The target is a Heparinase II/III-like C-terminal domain-containing protein from Caulobacteraceae.

Target sequence: MAIRFHLAPNVRATIARDQRSVLIQGPTTPAWWLRNDAAEVAIEHSVHYEDGLPRQTSQVVLRARAPAGAGARIRWKLAQVPPQA

Starting antibody Fv, with heavy (HC) and light (LC) chains each numbered sequentially: VH: EVQLVQSGAEVKKPGSSVKVSCKASGYTSTDDTMHWVRQAPGQGLEWIGYIDPFFDEIKYAQKFQGRVTLTSDKSTSTAYMELSSLRSEDTAVYYCARGIGAIDAMDVWGQGTTVTVSS VL: DIQMTQSPSSLSASVGDRVTITCRASEHIAPFLSWYQQKPGKVPKLLIYNADRLEEGVPSRFSGSGSGTDFTLTISSLQPEDVATYYCQHIYDYPLTFGQGTRLEIK

Nothing here is measured: every structure and every outcome is a computational prediction.

Q: HC T33, in CDR-H1, makes no consistent contact with the target. What does HC T33D do?

A: It scores above the starting design and becomes the parent, the design that further mutations are made on and compared with. The aspartate forms salt bridges with target R17 and R35. Elsewhere, HC A102 trades its packing against target R35 for a backbone hydrogen bond to target W33, and LC Y49 leaves target P82. The gain probably comes from placing a negative charge within reach of both arginines.

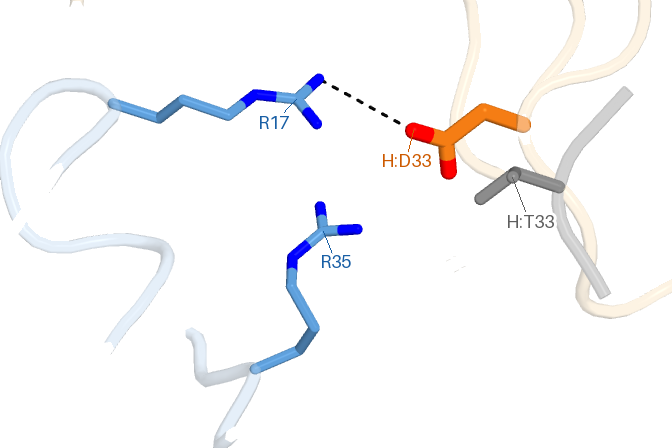
HC T33D with target R17 and R35, showing the old side chain in gray, the new one in orange and target residues in blue. Here and below, any dashes link polar atoms that lie close in one sampled model; the description keeps to bonds found in a majority of the models.

Q: LC Y94, in CDR-L3, lies against target R17 and D18 and hydrogen bonds to that arginine. How does LC Y94D compare?

A: It ranks worse, so the tyrosine stays. The aspartate and HC E57 both form salt bridges with target R20, but the ring's contacts are gone. The new charge pairs apparently cannot replace them, and an acid may sit poorly near target D18.

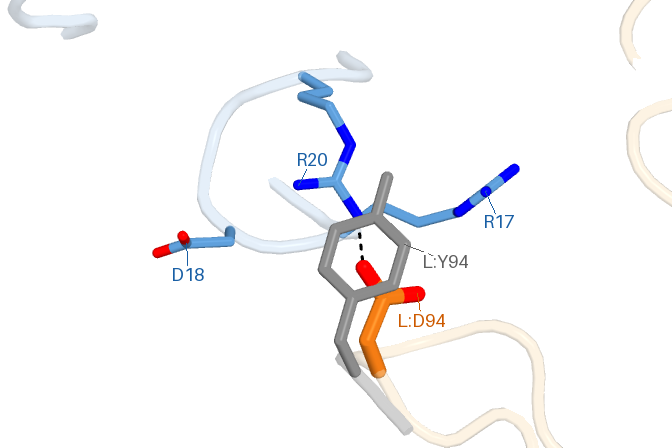
LC Y94D with target R17, D18 and R20.

Q: HC F55, in CDR-H2, nestles among target R35, N36, D37, R75, W76 and K77, with a backbone hydrogen bond to target R75. What happens with HC F55D?

A: The predicted loss is large, and the mutation is dropped. The model cannot place this antibody reliably, so there are no new contacts to interpret. Despite the positive charges nearby, the site likely needs a bulky nonpolar side chain, and target D37 may repel an acid.

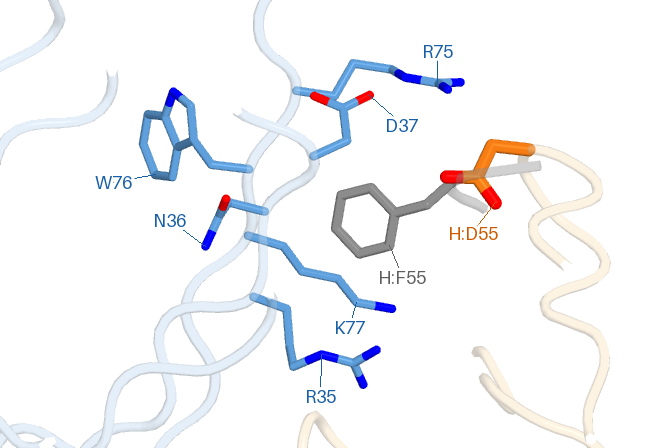
HC F55D laid onto the parent's pose, with target R35, N36, D37, R75, W76 and K77.

Q: HC G101, in CDR-H3, has no side chain and no lasting contact with the target. How does HC G101I fare?

A: The modelled interaction gets stronger, making this the new parent. Isoleucine rests against target R35, K77 and A79, and HC T30 gains a backbone hydrogen bond to target K77. The backbone bonds from HC F55 and HC A102 disappear, as does LC P31's packing against target L23. Arginine and lysine have long hydrocarbon stems, and covering these plausibly outweighs the losses.

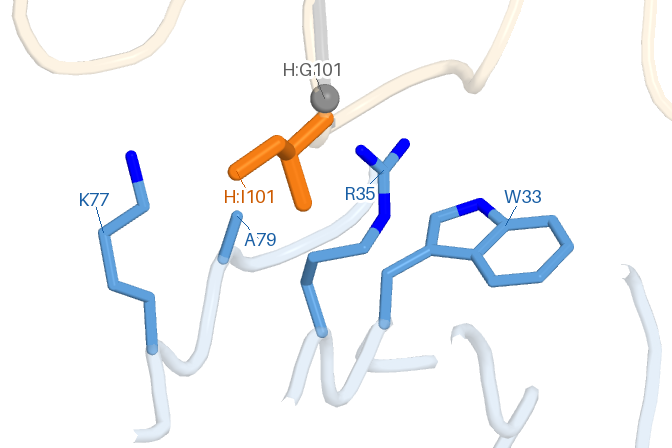
HC G101I with target W33, R35, K77 and A79.

Q: HC D52, in CDR-H2, forms a salt bridge with target R35. What comes of lengthening it with HC D52E?

A: The ranking hardly moves, and the parent keeps its aspartate. Glutamate only grazes target R35, while HC F54 picks up contact with target R75. The lost bridge may matter little because other binder acids also pair with target R35.

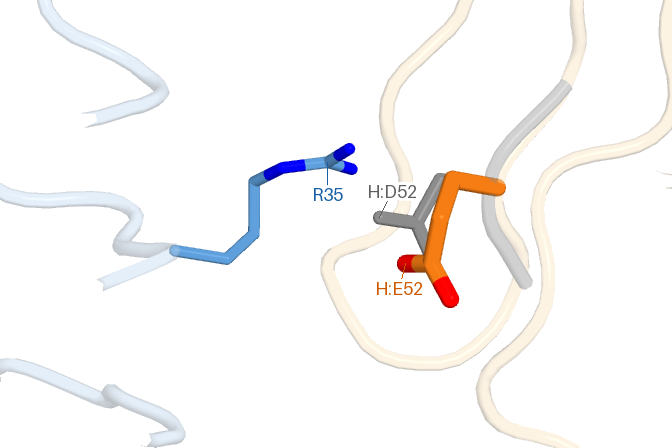
HC D52E with target R35.

Q: LC F32, in CDR-L1, covers target T14, A16, L23 and W33. What is the effect of adding a hydroxyl with LC F32Y?

A: This step scores below the parent and is set aside. Tyrosine covers the same residues and adds hydrogen bonds to target T14, including its backbone, so the contacts alone do not explain the result. One possibility is that stripping water from the hydroxyl costs more than those bonds return.

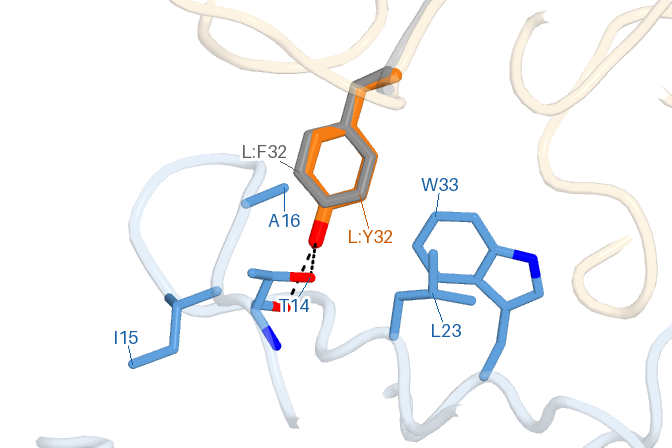
LC F32Y with target T14, I15, A16, L23 and W33.

Q: HC D56, in CDR-H2, makes a salt bridge with target R75. What if HC D56N removes the charge?

A: The variant scores about level with the parent, which stays. Asparagine finds no stable partner on the target. The bridge seems to contribute little, as is common for charge pairs exposed to water.

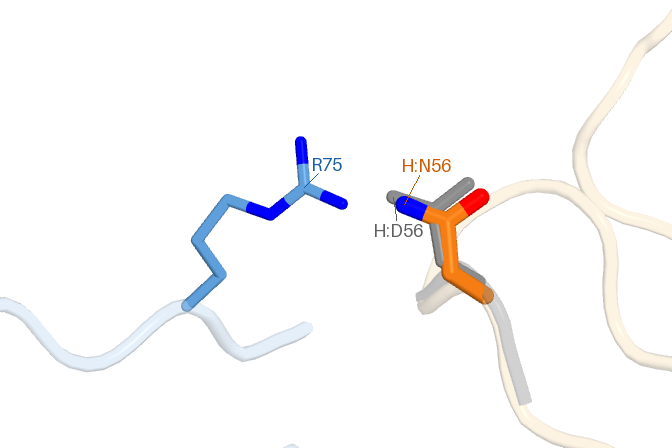
HC D56N with target R75.

Q: HC F55 sits against target R35 to D37 and R75 to K77, while HC I103, in CDR-H3, touches target P82. How do HC F55L and HC I103P do together?

A: There is no clear predicted gain or loss, and neither is kept. Leucine packs against only the R35 to D37 stretch of the target, though it makes a backbone hydrogen bond to target R75. Proline meets target W33 and V81. HC F54 and HC A102 gain contacts as HC T30, LC F32 and LC R53 give some up. Leucine may be an adequate nonpolar substitute, but the mutations could also offset each other.

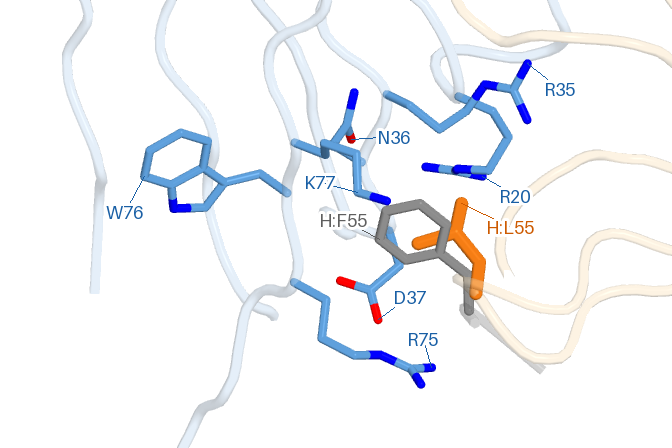
HC F55L with target R20, R35, N36, D37, R75, W76 and K77.

Q: LC Y92, in CDR-L3, hydrogen bonds to target R17, backbone to backbone. What happens when LC Y92K is paired with HC F55M, which replaces the ring lying between target R35 and K77?

A: The pair ranks about the same as the parent and is not carried forward. Methionine keeps the ring's contacts except target K77 and adds a backbone hydrogen bond to target R75. Lysine preserves the bond to target R17, which needs no particular side chain. A long nonpolar residue can probably do much of the phenylalanine's job.

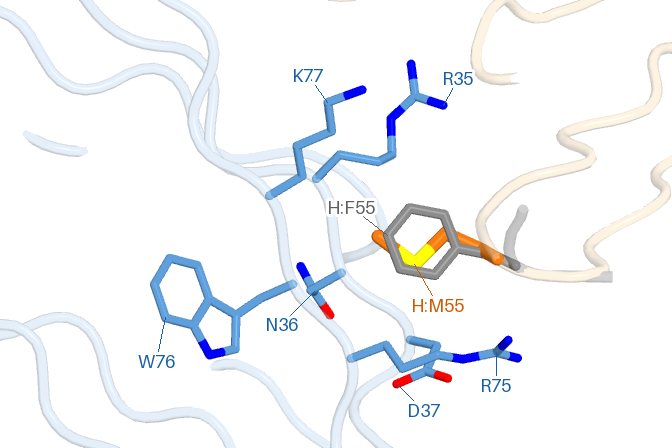
HC F55M with target R35, N36, D37, R75, W76 and K77.

Q: Back at LC F32, whose ring lies over target T14, A16, L23 and W33, what does LC F32H do?

A: The modelled interaction gets weaker, and phenylalanine remains. Histidine retains those neighbors, adds target I15, and hydrogen bonds to target T14 and the I15 backbone. However, LC D93 now sits close to the like charge of target D18. Together with the tyrosine result, this suggests that the largely hydrophobic patch prefers a ring without polar groups.

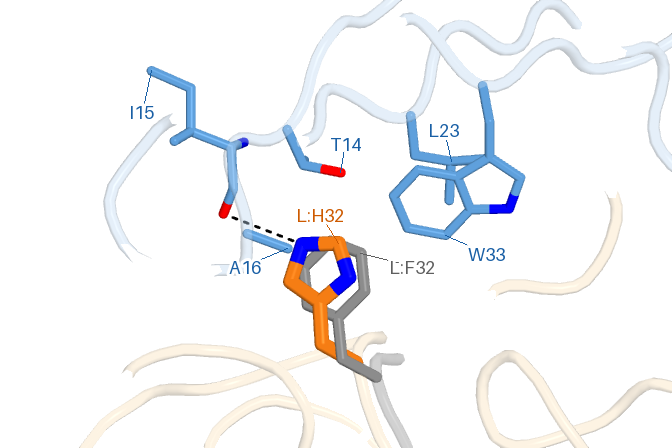
LC F32H with target T14, I15, A16, L23 and W33.

Q: In CDR-H3, HC A102 only brushes target W33 and A79 to P82, and HC I103 leans on target P82. What about HC A102P with HC I103L?

A: The result is essentially a tie, leaving the parent in place. Proline settles against target A79, leucine holds on to target P82, and HC I101 gains packing and a backbone hydrogen bond with target W33. Meanwhile HC T30 and HC D31 lose their bonds to target K77, so the changes may simply cancel.

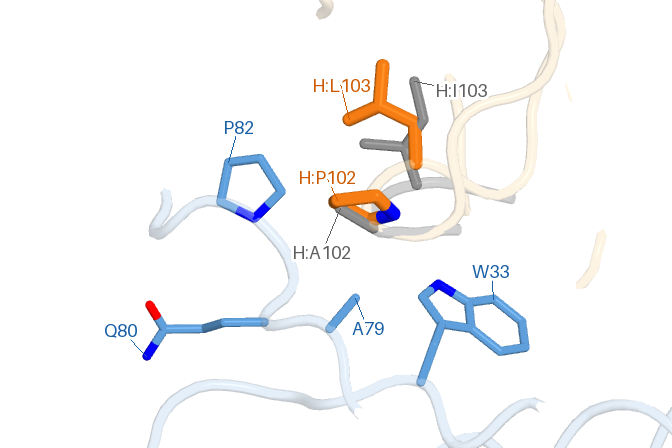
HC A102P and HC I103L with target W33, A79, Q80 and P82.

Q: HC F55 spans the target stretches R35 to D37 and R75 to K77. How does HC F55S turn out?

A: It gives a predicted loss and is discarded. Serine reaches only target D37. Neighboring HC F54 takes up contact with target R35, N36 and R75, but apparently cannot make up for the missing nonpolar bulk.

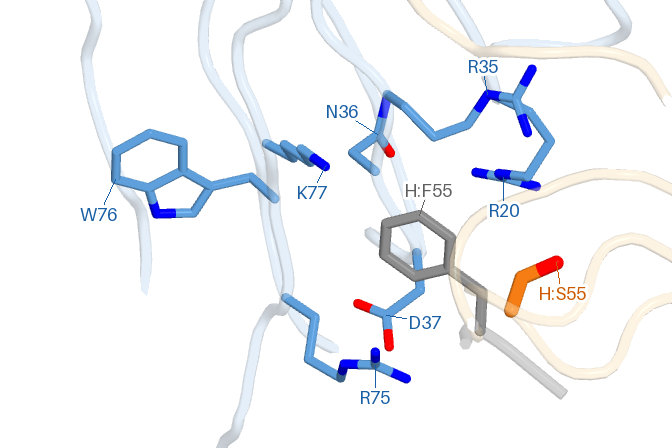
HC F55S with target R20, R35, N36, D37, R75, W76 and K77.

Q: HC D31, in CDR-H1, forms a salt bridge with target K77. HC F54, in CDR-H2, touches that lysine and makes a backbone hydrogen bond to target R75. What follows from HC D31Q plus HC F54W?

A: The modelled interaction is about as strong as before, so the parent stands. Glutamine has no persistent target contact, while tryptophan reproduces what phenylalanine does. Unless their effects cancel, the salt bridge looks dispensable and the larger ring adds little.

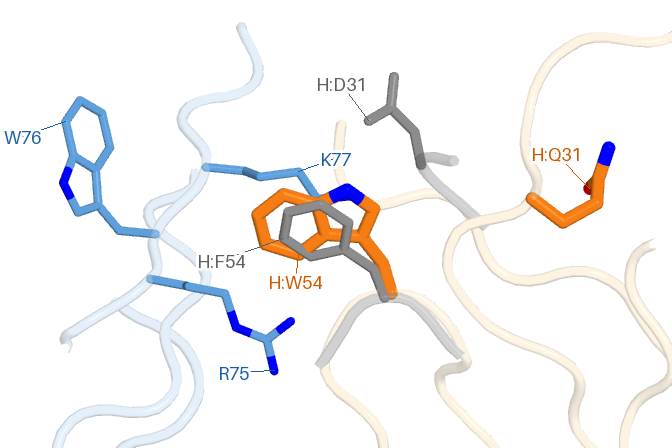
HC F54W and HC D31Q with target R75, W76 and K77.

Q: HC I101 contacts target R35, K77 and A79, and LC R53, in CDR-L2, lies along target V81 and Q84. Where do HC I101P and LC R53D take the design?

A: It ranks worse, and both mutations are left behind. Proline retains only target K77, and aspartate only target Q84. Thinner packing is the likely cause, though this step cannot divide the blame between the sites.

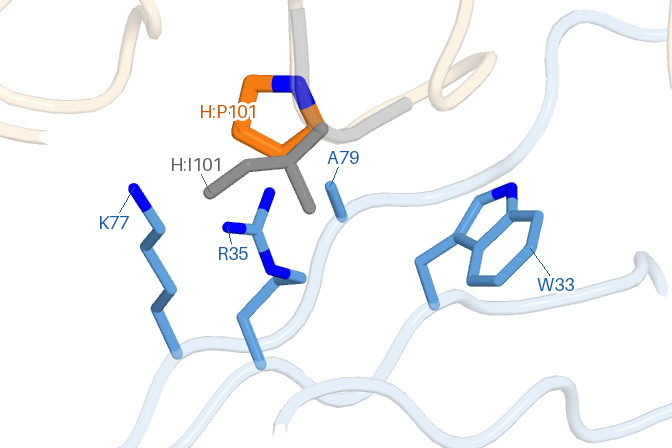
HC I101P with target W33, R35, K77 and A79.

Q: HC D104, in CDR-H3, forms salt bridges with target R17 and R35 and touches target W33. HC F55 covers target R35 to D37 and R75 to K77. What do HC D104I and HC F55H do in combination?

A: They score far below the parent and are dropped. Isoleucine still touches target W33 but cannot pair with the arginines. Histidine contacts target R20 and R35 to D37, hydrogen bonding to the N36 backbone, and lets go of target R75 to K77. HC T30, HC F54 and HC D56 lose contacts with that stretch too. Both the lost charge pairing and the shifted packing could contribute, and neither mutation is tested alone.

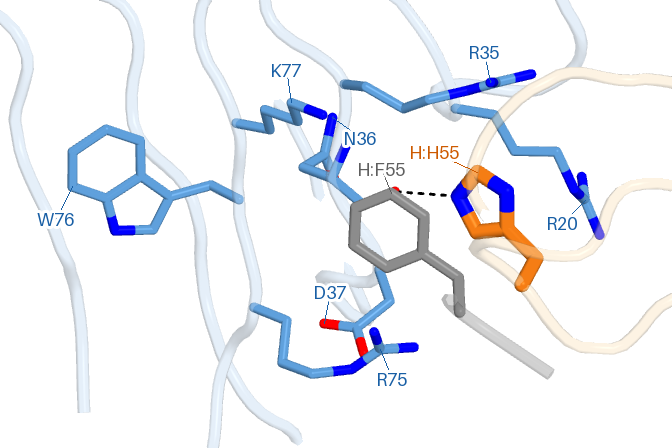
HC F55H with target R20, R35, N36, D37, R75, W76 and K77.

Q: In CDR-L1, LC A30 makes glancing contact with target T14, as LC P31 does with target L23. How do LC A30H and LC P31E fare?

A: They bring a predicted gain, and the variant becomes the parent. Histidine packs against target T14. Glutamate forms a salt bridge with target R12, lies along target L23 and hydrogen bonds to target Q25, while LC Y92 regains contact with target A16. The longer side chains seem to engage a surface that was mostly out of reach, though the credit belongs to the pair.

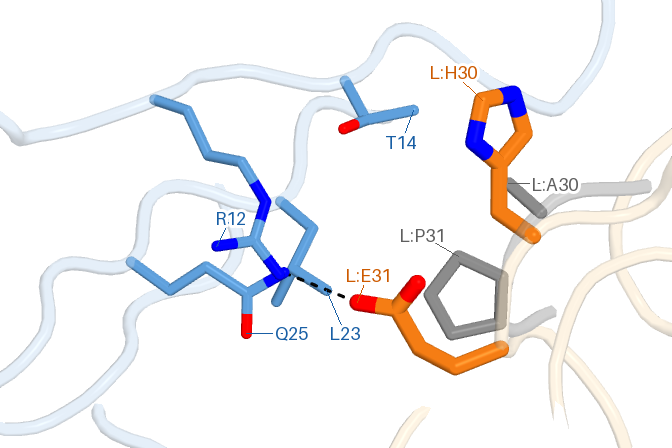
LC P31E and LC A30H with target R12, T14, L23 and Q25.

Q: HC D104 pairs with target R17 and R35 and rests on target W33. What does the similarly shaped but uncharged HC D104N do?

A: It ranks roughly even with the parent, so aspartate is retained. Asparagine hydrogen bonds to target R17 and S21 and stays against target W33. LC Y94 also gains a hydrogen bond to target R17, while HC D33 loses its bridge to target R35 and LC D93 approaches the like-charged target D18. Hydrogen bonds can apparently stand in for the charge here.

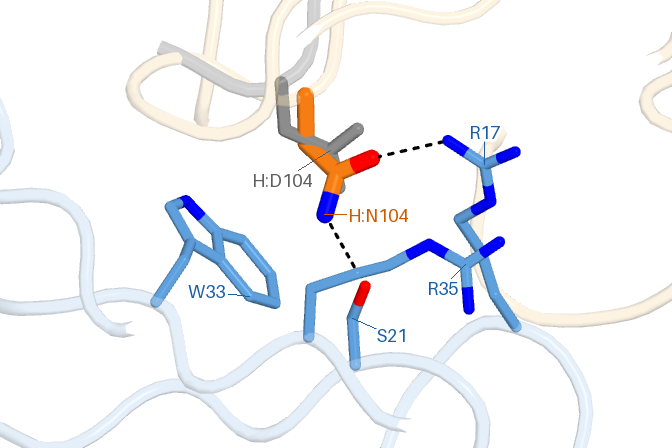
HC D104N with target R17, S21, W33 and R35.

The best design overall carries HC T33D, HC G101I, LC A30H and LC P31E. It ranks far better than the start, and its interface is predicted with confidence.

Final sequence: VH: EVQLVQSGAEVKKPGSSVKVSCKASGYTSTDDDMHWVRQAPGQGLEWIGYIDPFFDEIKYAQKFQGRVTLTSDKSTSTAYMELSSLRSEDTAVYYCARGIIAIDAMDVWGQGTTVTVSS VL: DIQMTQSPSSLSASVGDRVTITCRASEHIHEFLSWYQQKPGKVPKLLIYNADRLEEGVPSRFSGSGSGTDFTLTISSLQPEDVATYYCQHIYDYPLTFGQGTRLEIK

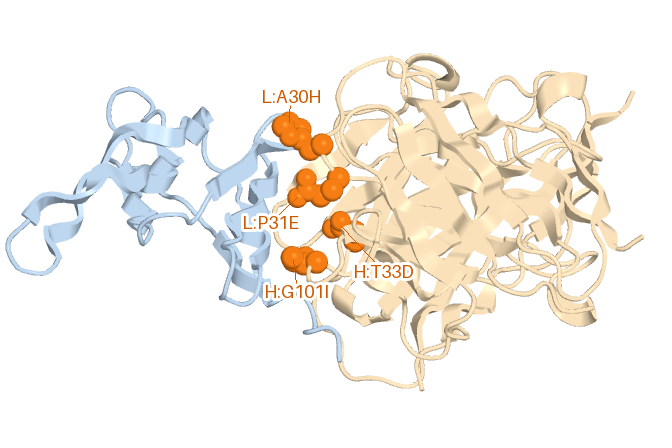
The whole final complex, with the target in pale blue, the binder in pale orange and the side chains that differ from the start as orange spheres.

So what does this target want from a binder? The predictions favor nonpolar bulk at HC 55, against target R35 to D37 and R75 to K77. Phenylalanine serves well, and leucine and methionine appear tolerated, though each is seen only alongside another mutation. They also favor isoleucine at HC 101, against target R35, K77 and A79, and phenylalanine at LC 32, over target T14, A16, L23 and W33.

Around that packing, the model rewards well-placed acids. Aspartate at HC 33 pairs with target R17 and R35, supported by aspartate or asparagine at HC 104. Histidine at LC 30 and glutamate at LC 31 together extend the interface across target T14, R12 and Q25. The salt bridges from HC 52, HC 56 and probably HC 31 each seem to matter less.

The predictions argue against small polar or acidic residues at HC 55, polar rings at LC 32, and exchanging the tyrosine at LC 94 for aspartate. Although this target surface is rich in arginine, a new salt bridge or hydrogen bond is no guarantee of a predicted gain, especially where an aromatic ring already fits.